# Nanobody edits at the surface of a ribosomal-protein-alanine N-acetyltransferase

## The starting design

The starting design was a 121-residue nanobody modelled against the ribosomal-protein-alanine N-acetyltransferase of Prosthecochloris. All structures were computed rather than measured, so every effect on binding is a prediction.

Target sequence: MNFSGGSGKEDADEASGLLGMRRAELADLGFLCDLEQQAFTSDLISSRSWRRFITLGRVFVCEAAAARCAAAVLLTRKGSAKSRLYSFAVDPAMRGKGVGYRCLRQLLILELNSGRTVVKLEVSERNSAALALYRKAGFKEVDRREGYYQDGTSAIRMSLDLSCFS

Starting binder sequence: QVQLQESGGGLVQPGGSLRLSCAASGRISEDYNMSWFRQAPGKEREFVAVALRDDGATFYADSVQGRFTVSRDDAKNTVYLQMNSLKPEDTAVYYCAISEFPFRRASIDYWGQGTQVTVSS

Numbering is sequential along each chain and follows no antibody scheme. The binder's CDR3 lay across the target strands bearing Arg84, Tyr86, Lys120, Glu122 and Arg157. Acidic CDR1 residues paired with target Arg77 and Lys82, while CDR2 reached target Arg77 and the helix carrying Ser49, Arg52 and Phe53. Each round was compared with the parent, the best design up to that point.

## CDR3 and its neighbours on the central strands

Round 1 combined D54E and F101L. Binder Asp54 had formed a salt bridge with target Arg77, and Phe101 had rested against target Arg84, Tyr86 and Lys120 to Glu122. Predicted binding deteriorated, and the starting design remained the parent. Glu54 only grazed the Arg77 loop, and Leu101 did not reach Lys120 or Leu121. Either loss could have been responsible.

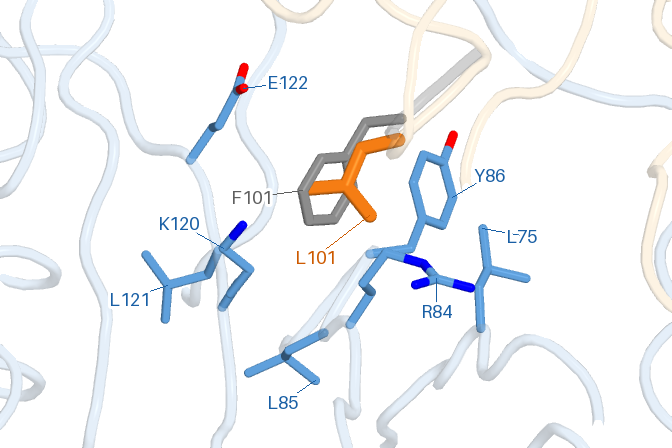
F101L near target Arg84, Tyr86 and Glu122, with the old side chain gray, the new one orange and target residues blue. Only one of the repeated predictions is pictured each time, with dashes for its possible hydrogen bonds; the text follows the consensus of the predictions, so the two can differ.

Round 2 tested S107T in CDR3, where the serine had hydrogen-bonded to target Glu122 and, through its backbone, to Arg157. The predicted outcome was a loss of affinity. Thr107 held no stable contact with the target. Threonine retains a hydroxyl, so its added methyl group probably disturbed the local geometry.

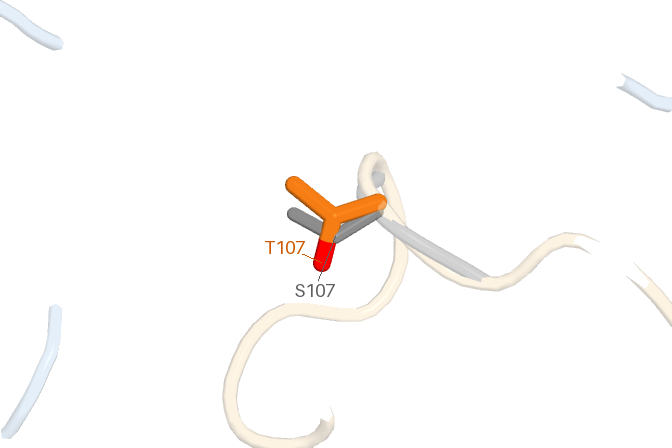
S107T, with the old binder laid onto the new pose and no target residue near enough to be drawn.

Round 3 paired T58S with R104S. Binder Thr58 had brushed target Arg52, while Arg104 had lain against target Asp43 and Tyr86 and hydrogen-bonded to the Tyr86 backbone. Introducing the pair greatly decreased predicted affinity. No reliable pose emerged. Removing the long arginine was a plausible cause, but neither edit was tested alone.

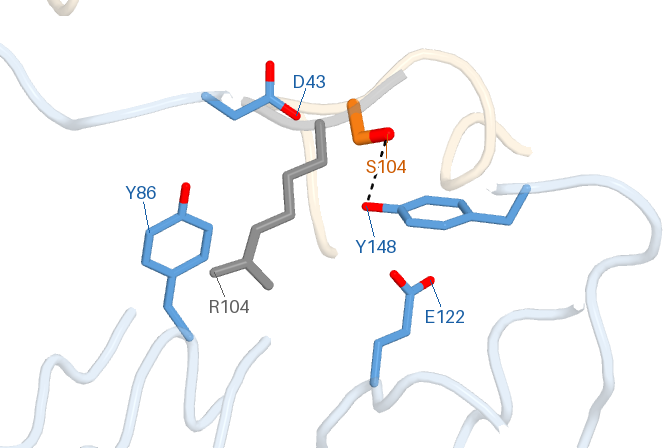
R104S with target Asp43, Tyr86, Glu122 and Tyr148.

Round 4 made the single edit F101Y, adding a hydroxyl to the binder ring that sat among target Arg84, Tyr86 and Lys120 to Glu122. The variant was predicted to lose affinity. Tyr101 kept only Arg84 and Leu121, and binder Arg104 lost its bond to the Tyr86 backbone. The site appeared to suit the size and nonpolar edge of phenylalanine.

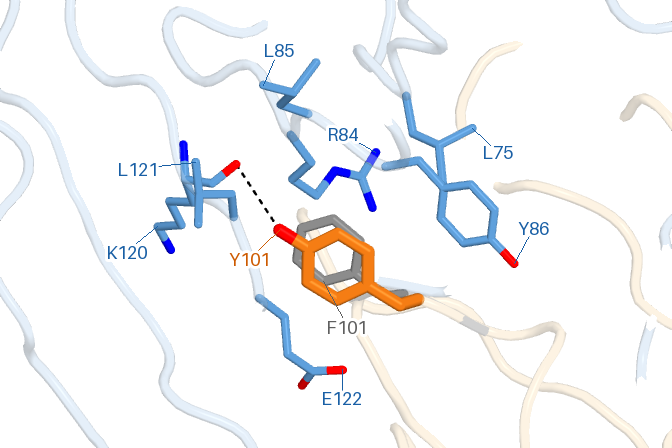
F101Y among target Arg84, Tyr86, Lys120, Leu121 and Glu122.

Round 5 introduced P102L at a CDR3 proline that had only skimmed target Leu75. Severe impairment of binding was predicted, and the complex could not be modelled with confidence. So light a contact did not explain the result. The proline's restricted backbone may have held the loop in shape for its neighbours.

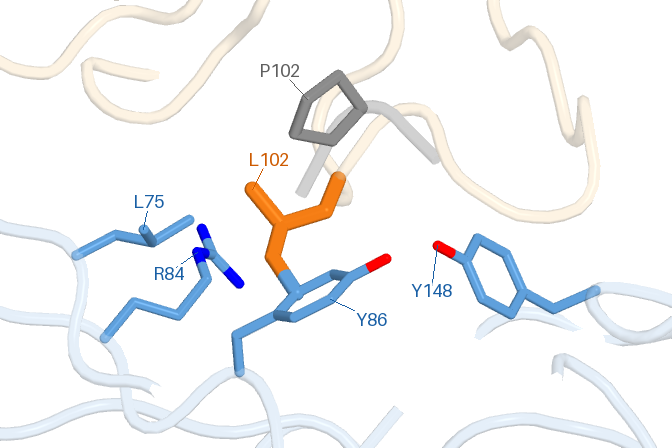
P102L near target Leu75, Arg84, Tyr86 and Tyr148.

## The helix and the basic residues beside the strands

Round 6 combined L52F and F59L in CDR2. Leu52 had grazed target Arg58, and Phe59 had leaned on target Ser49, Arg52 and Phe53. The edits weakened predicted binding. Phe52 reached target Phe53, Arg58 and Leu75, and Leu59 kept the helix contacts. However, binder Asp31 lost its salt bridge to target Arg77, and binder Arg53 came near that same positive residue. The added packing may have come at an electrostatic cost.

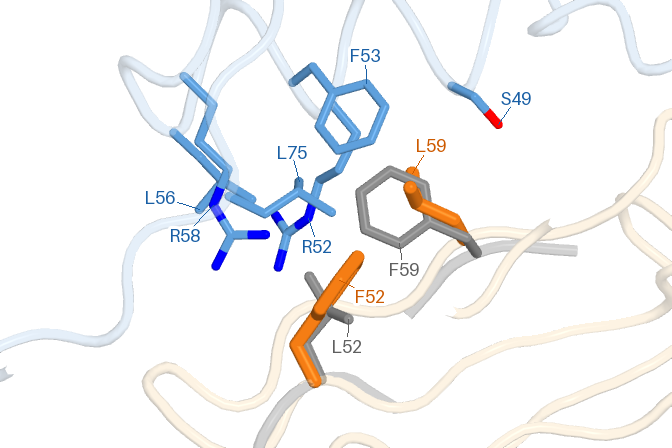
F59L and L52F with target Ser49, Arg52, Phe53, Arg58 and Leu75.

Round 7 joined D31K with F101V. Binder Asp31 had formed salt bridges with target Arg77 and Lys82, and Phe101 had covered the strands around target Tyr86. Predicted binding deteriorated sharply, leaving no dependable pose. Lysine would put positive charge beside basic residues, and valine would fill much less space than the ring. The two effects could not be separated.

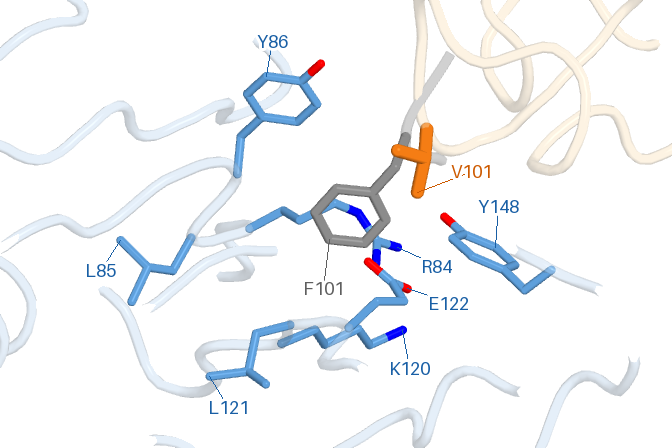
F101V with target Arg84, Tyr86, Lys120, Leu121 and Glu122.

Round 8 tested E100W in CDR3. Glu100 had formed a salt bridge with target Lys120 and a backbone hydrogen bond to Arg84. The predicted outcome was a gain of affinity, and this design became the parent. Trp100 kept the backbone bond and spread over target Lys120, Leu121 and Arg157, while binder Asp31 took up the salt bridge to Lys120. The broad indole probably suited the aliphatic stems of these long basic side chains.

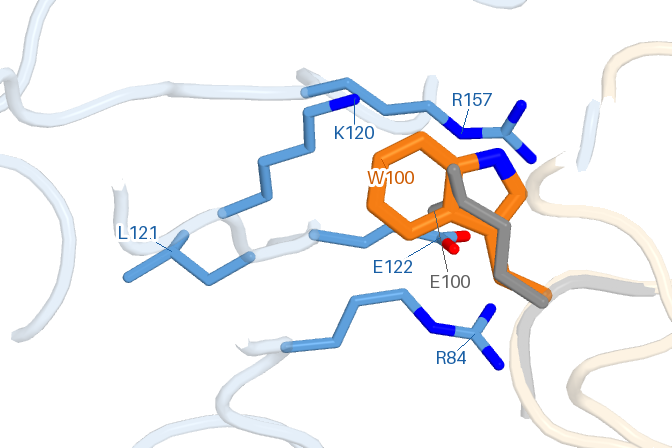
E100W with target Arg84, Lys120, Leu121, Glu122 and Arg157, the old binder laid onto the new pose.

Round 9 combined L52I and T58S in CDR2. Leu52 had lightly touched target Arg58 and Leu75, and the Thr58 backbone now hydrogen-bonded to target Arg52. Introducing these edits decreased predicted affinity. Ile52 settled against Leu75, but Ser58 merely brushed Arg52, and binder Trp100 lost its backbone bond to target Arg84. These conservative edits may together have shifted how the binder sat.

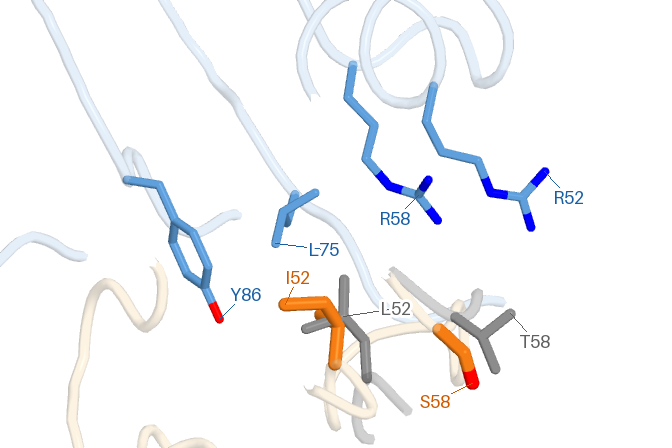
L52I and T58S near target Arg52, Arg58, Leu75 and Tyr86.

Round 10 paired T58E, at the binder residue bonded to target Arg52, with I108F, at a CDR3 residue in marginal contact with target Tyr148. The variant was expected to lose affinity. Glu58 lost the backbone bond and formed no salt bridge with Arg52, while Phe108 remained marginal. Placing an acid near an arginine had not been enough to pair them.

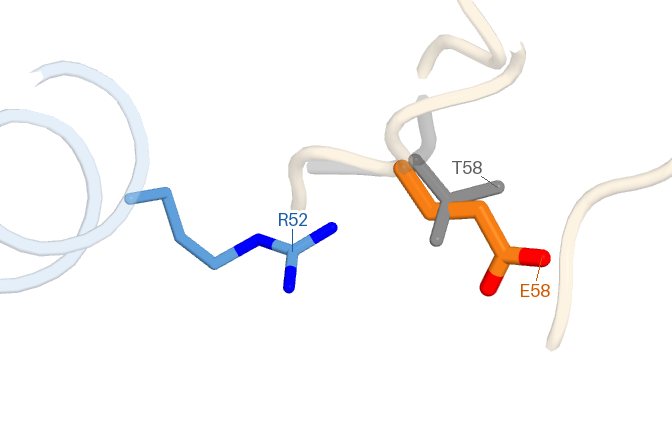
T58E beside target Arg52.

Round 11 made S99G and W100E in CDR3. Ser99 had no lasting target contact, whereas Trp100 had covered target Lys120, Leu121 and Arg157. The prediction was a probable impairment of binding. Gly99 also stayed out of contact, and Glu100 formed salt bridges with Arg84 and Lys120 but left Leu121 and Arg157. This agreed with round 8 in favoring aromatic coverage here, although the flexible glycine may have contributed.

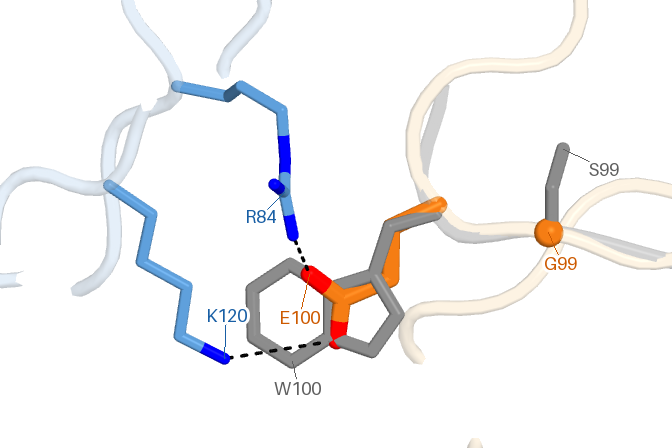
W100E and S99G with target Arg84 and Lys120, the old binder laid onto the new pose.

Round 12 combined T58S and F59I. Binder Thr58 had bonded to target Arg52, and Phe59 had spanned target Ser49, Arg52, Phe53 and Leu56. The edits greatly weakened predicted binding. Ser58 lost the bond, and Ile59 touched only Arg52. Beta-branched isoleucine apparently covered the helix less well than phenylalanine or the leucine of round 6, though its effect was not isolated.

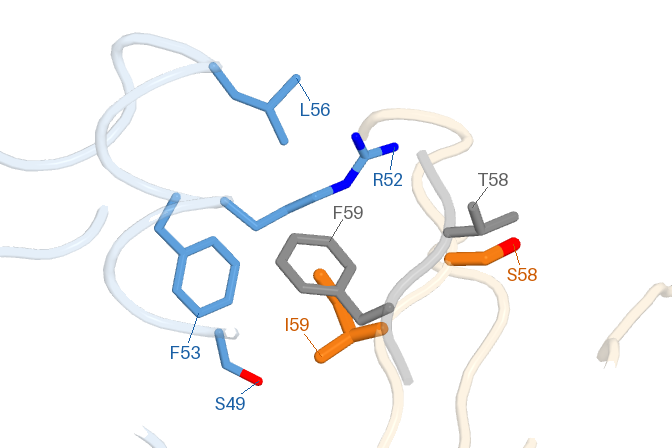
F59I and T58S against target Ser49, Arg52, Phe53 and Leu56.

## CDR1 and the Arg145–Arg157 patch

Round 13 tested Y32S in CDR1, where the tyrosine had hydrogen-bonded to target Arg145 and Arg157. Predicted binding remained comparable, and the parent was kept. Ser32 made no persistent target contact, which suggested that the tyrosine's bonds had contributed little net benefit.

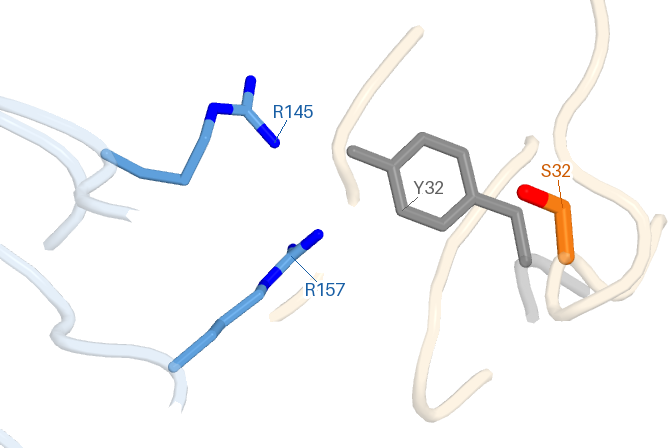
Y32S near target Arg145 and Arg157.

Round 14 combined S29D in CDR1 with D109E in CDR3. Ser29 had no stable target contact, while Asp109 had formed salt bridges with target Arg145 and Arg157 and rested on Tyr148. The predicted outcome was a gain of affinity, and both edits were carried forward. Glu109 kept the same partners, and Asp29 made no steady contact. Elsewhere, binder Glu30 paired with target Lys120, and Trp100 reached Glu122. Longer reach or added negative charge may have helped, but the contacts did not single out either edit.

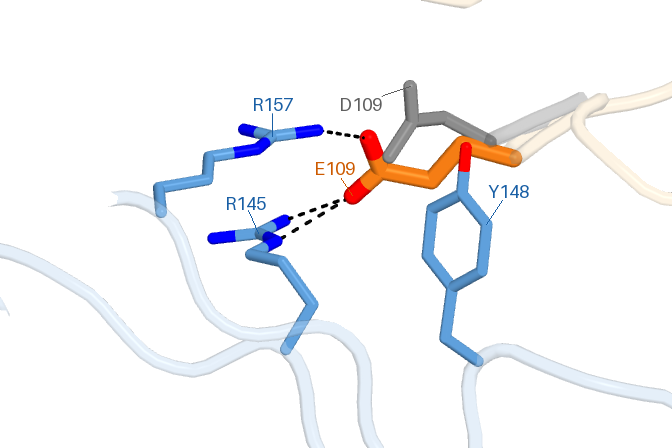
D109E with target Arg145, Tyr148 and Arg157.

Round 15 paired Y32D with F103M. In this parent, Tyr32 only skirted target Arg84, Arg145 and Arg157, and Phe103 lay against target Ile45 and Phe53. Introducing the pair increased predicted affinity, and the design became the parent. Met103 preserved the hydrophobic contacts. Asp32 formed salt bridges with Arg145 and Arg157, as did binder Asp29, despite now lying near target Asp143. Clustering acids on these arginines was the likely benefit, although methionine could have shared the credit.

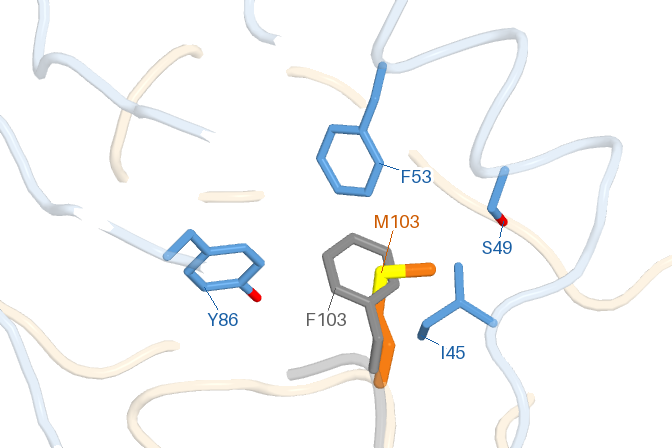
F103M with target Ile45, Ser49, Phe53 and Tyr86.

Round 16 made D32E and D54S. Binder Asp32 had paired with target Arg145 and Arg157, while Asp54 had touched target Leu75 and formed a salt bridge with Arg84. The variant was predicted to lose affinity. Glu32 retained its salt bridges, whereas Ser54 lay against Leu75 and Arg77 with no charge to offer Arg84. That lost pairing was the more evident explanation, though a cost from the longer glutamate could not be excluded.

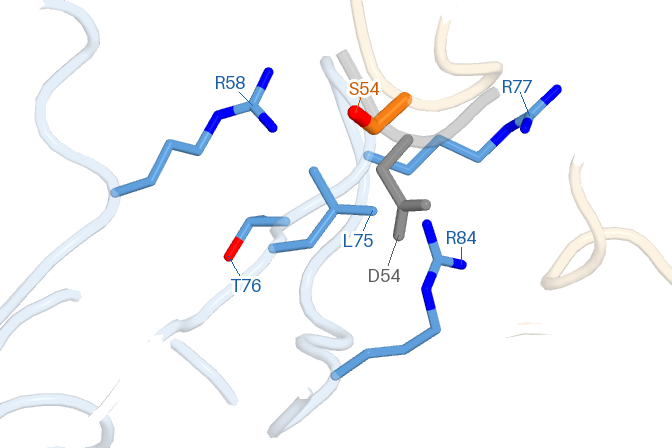
D54S near target Leu75, Thr76, Arg77 and Arg84.

Round 17 tested D32F alone, replacing the CDR1 acid that paired with target Arg145 and Arg157. The modelled result was a probable impairment of binding. Phe32 found no lasting contact, and the salt bridges from binder Asp29 to target Arg145 and from Glu30 to Lys120 also disappeared. Together with the near equivalence of tyrosine and serine, this suggested that position 32 contributed through negative charge more than bulk.

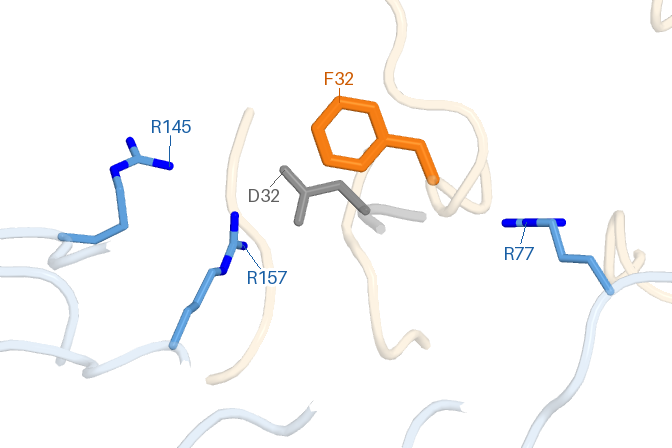
D32F with target Arg77, Arg145 and Arg157.

## The resulting complex

The best design was that of round 15, carrying S29D, Y32D, E100W, F103M and D109E. Its predicted binding was far better than that of the starting design, and its interface was modelled with confidence.

Final binder sequence: QVQLQESGGGLVQPGGSLRLSCAASGRIDEDDNMSWFRQAPGKEREFVAVALRDDGATFYADSVQGRFTVSRDDAKNTVYLQMNSLKPEDTAVYYCAISWFPMRRASIEYWGQGTQVTVSS

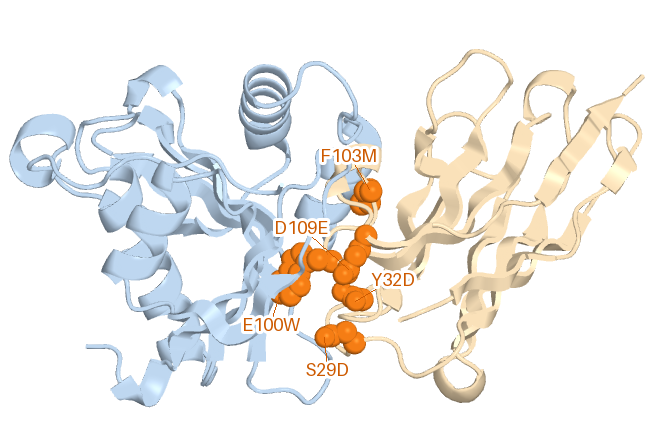
The whole final complex, with the target pale blue, the binder pale orange and side chains that differ from the start as orange spheres.

## What the target wants from a binder

The predictions favored acidic side chains facing the target's basic surface. Binder Asp29, Asp32 and Glu109 converged on target Arg145 and Arg157, Glu30 and Asp31 paired with Lys120, and Asp54 paired with Arg84. Position 100 was the exception, where tryptophan lying across the basic side chains was preferred to glutamate.

The models also favored hydrophobic coverage, with binder Phe101 on target Tyr86, Phe59 on the helix around Phe53, and methionine or phenylalanine at position 103 against Ile45 and Phe53. They supported keeping binder Pro102 and Ser107. They also supported keeping Thr58, bonded to target Arg52, and Arg104, which ended beside target Glu36 and Asp43, although these two were only changed alongside other edits.

Single edits argued against tyrosine at binder position 101, leucine at 102, threonine at 107 and phenylalanine in place of Asp32. Paired edits suggested, less directly, avoiding positive charge at 31, loss of the acid at 54, and smaller aliphatic side chains at 59 and 101.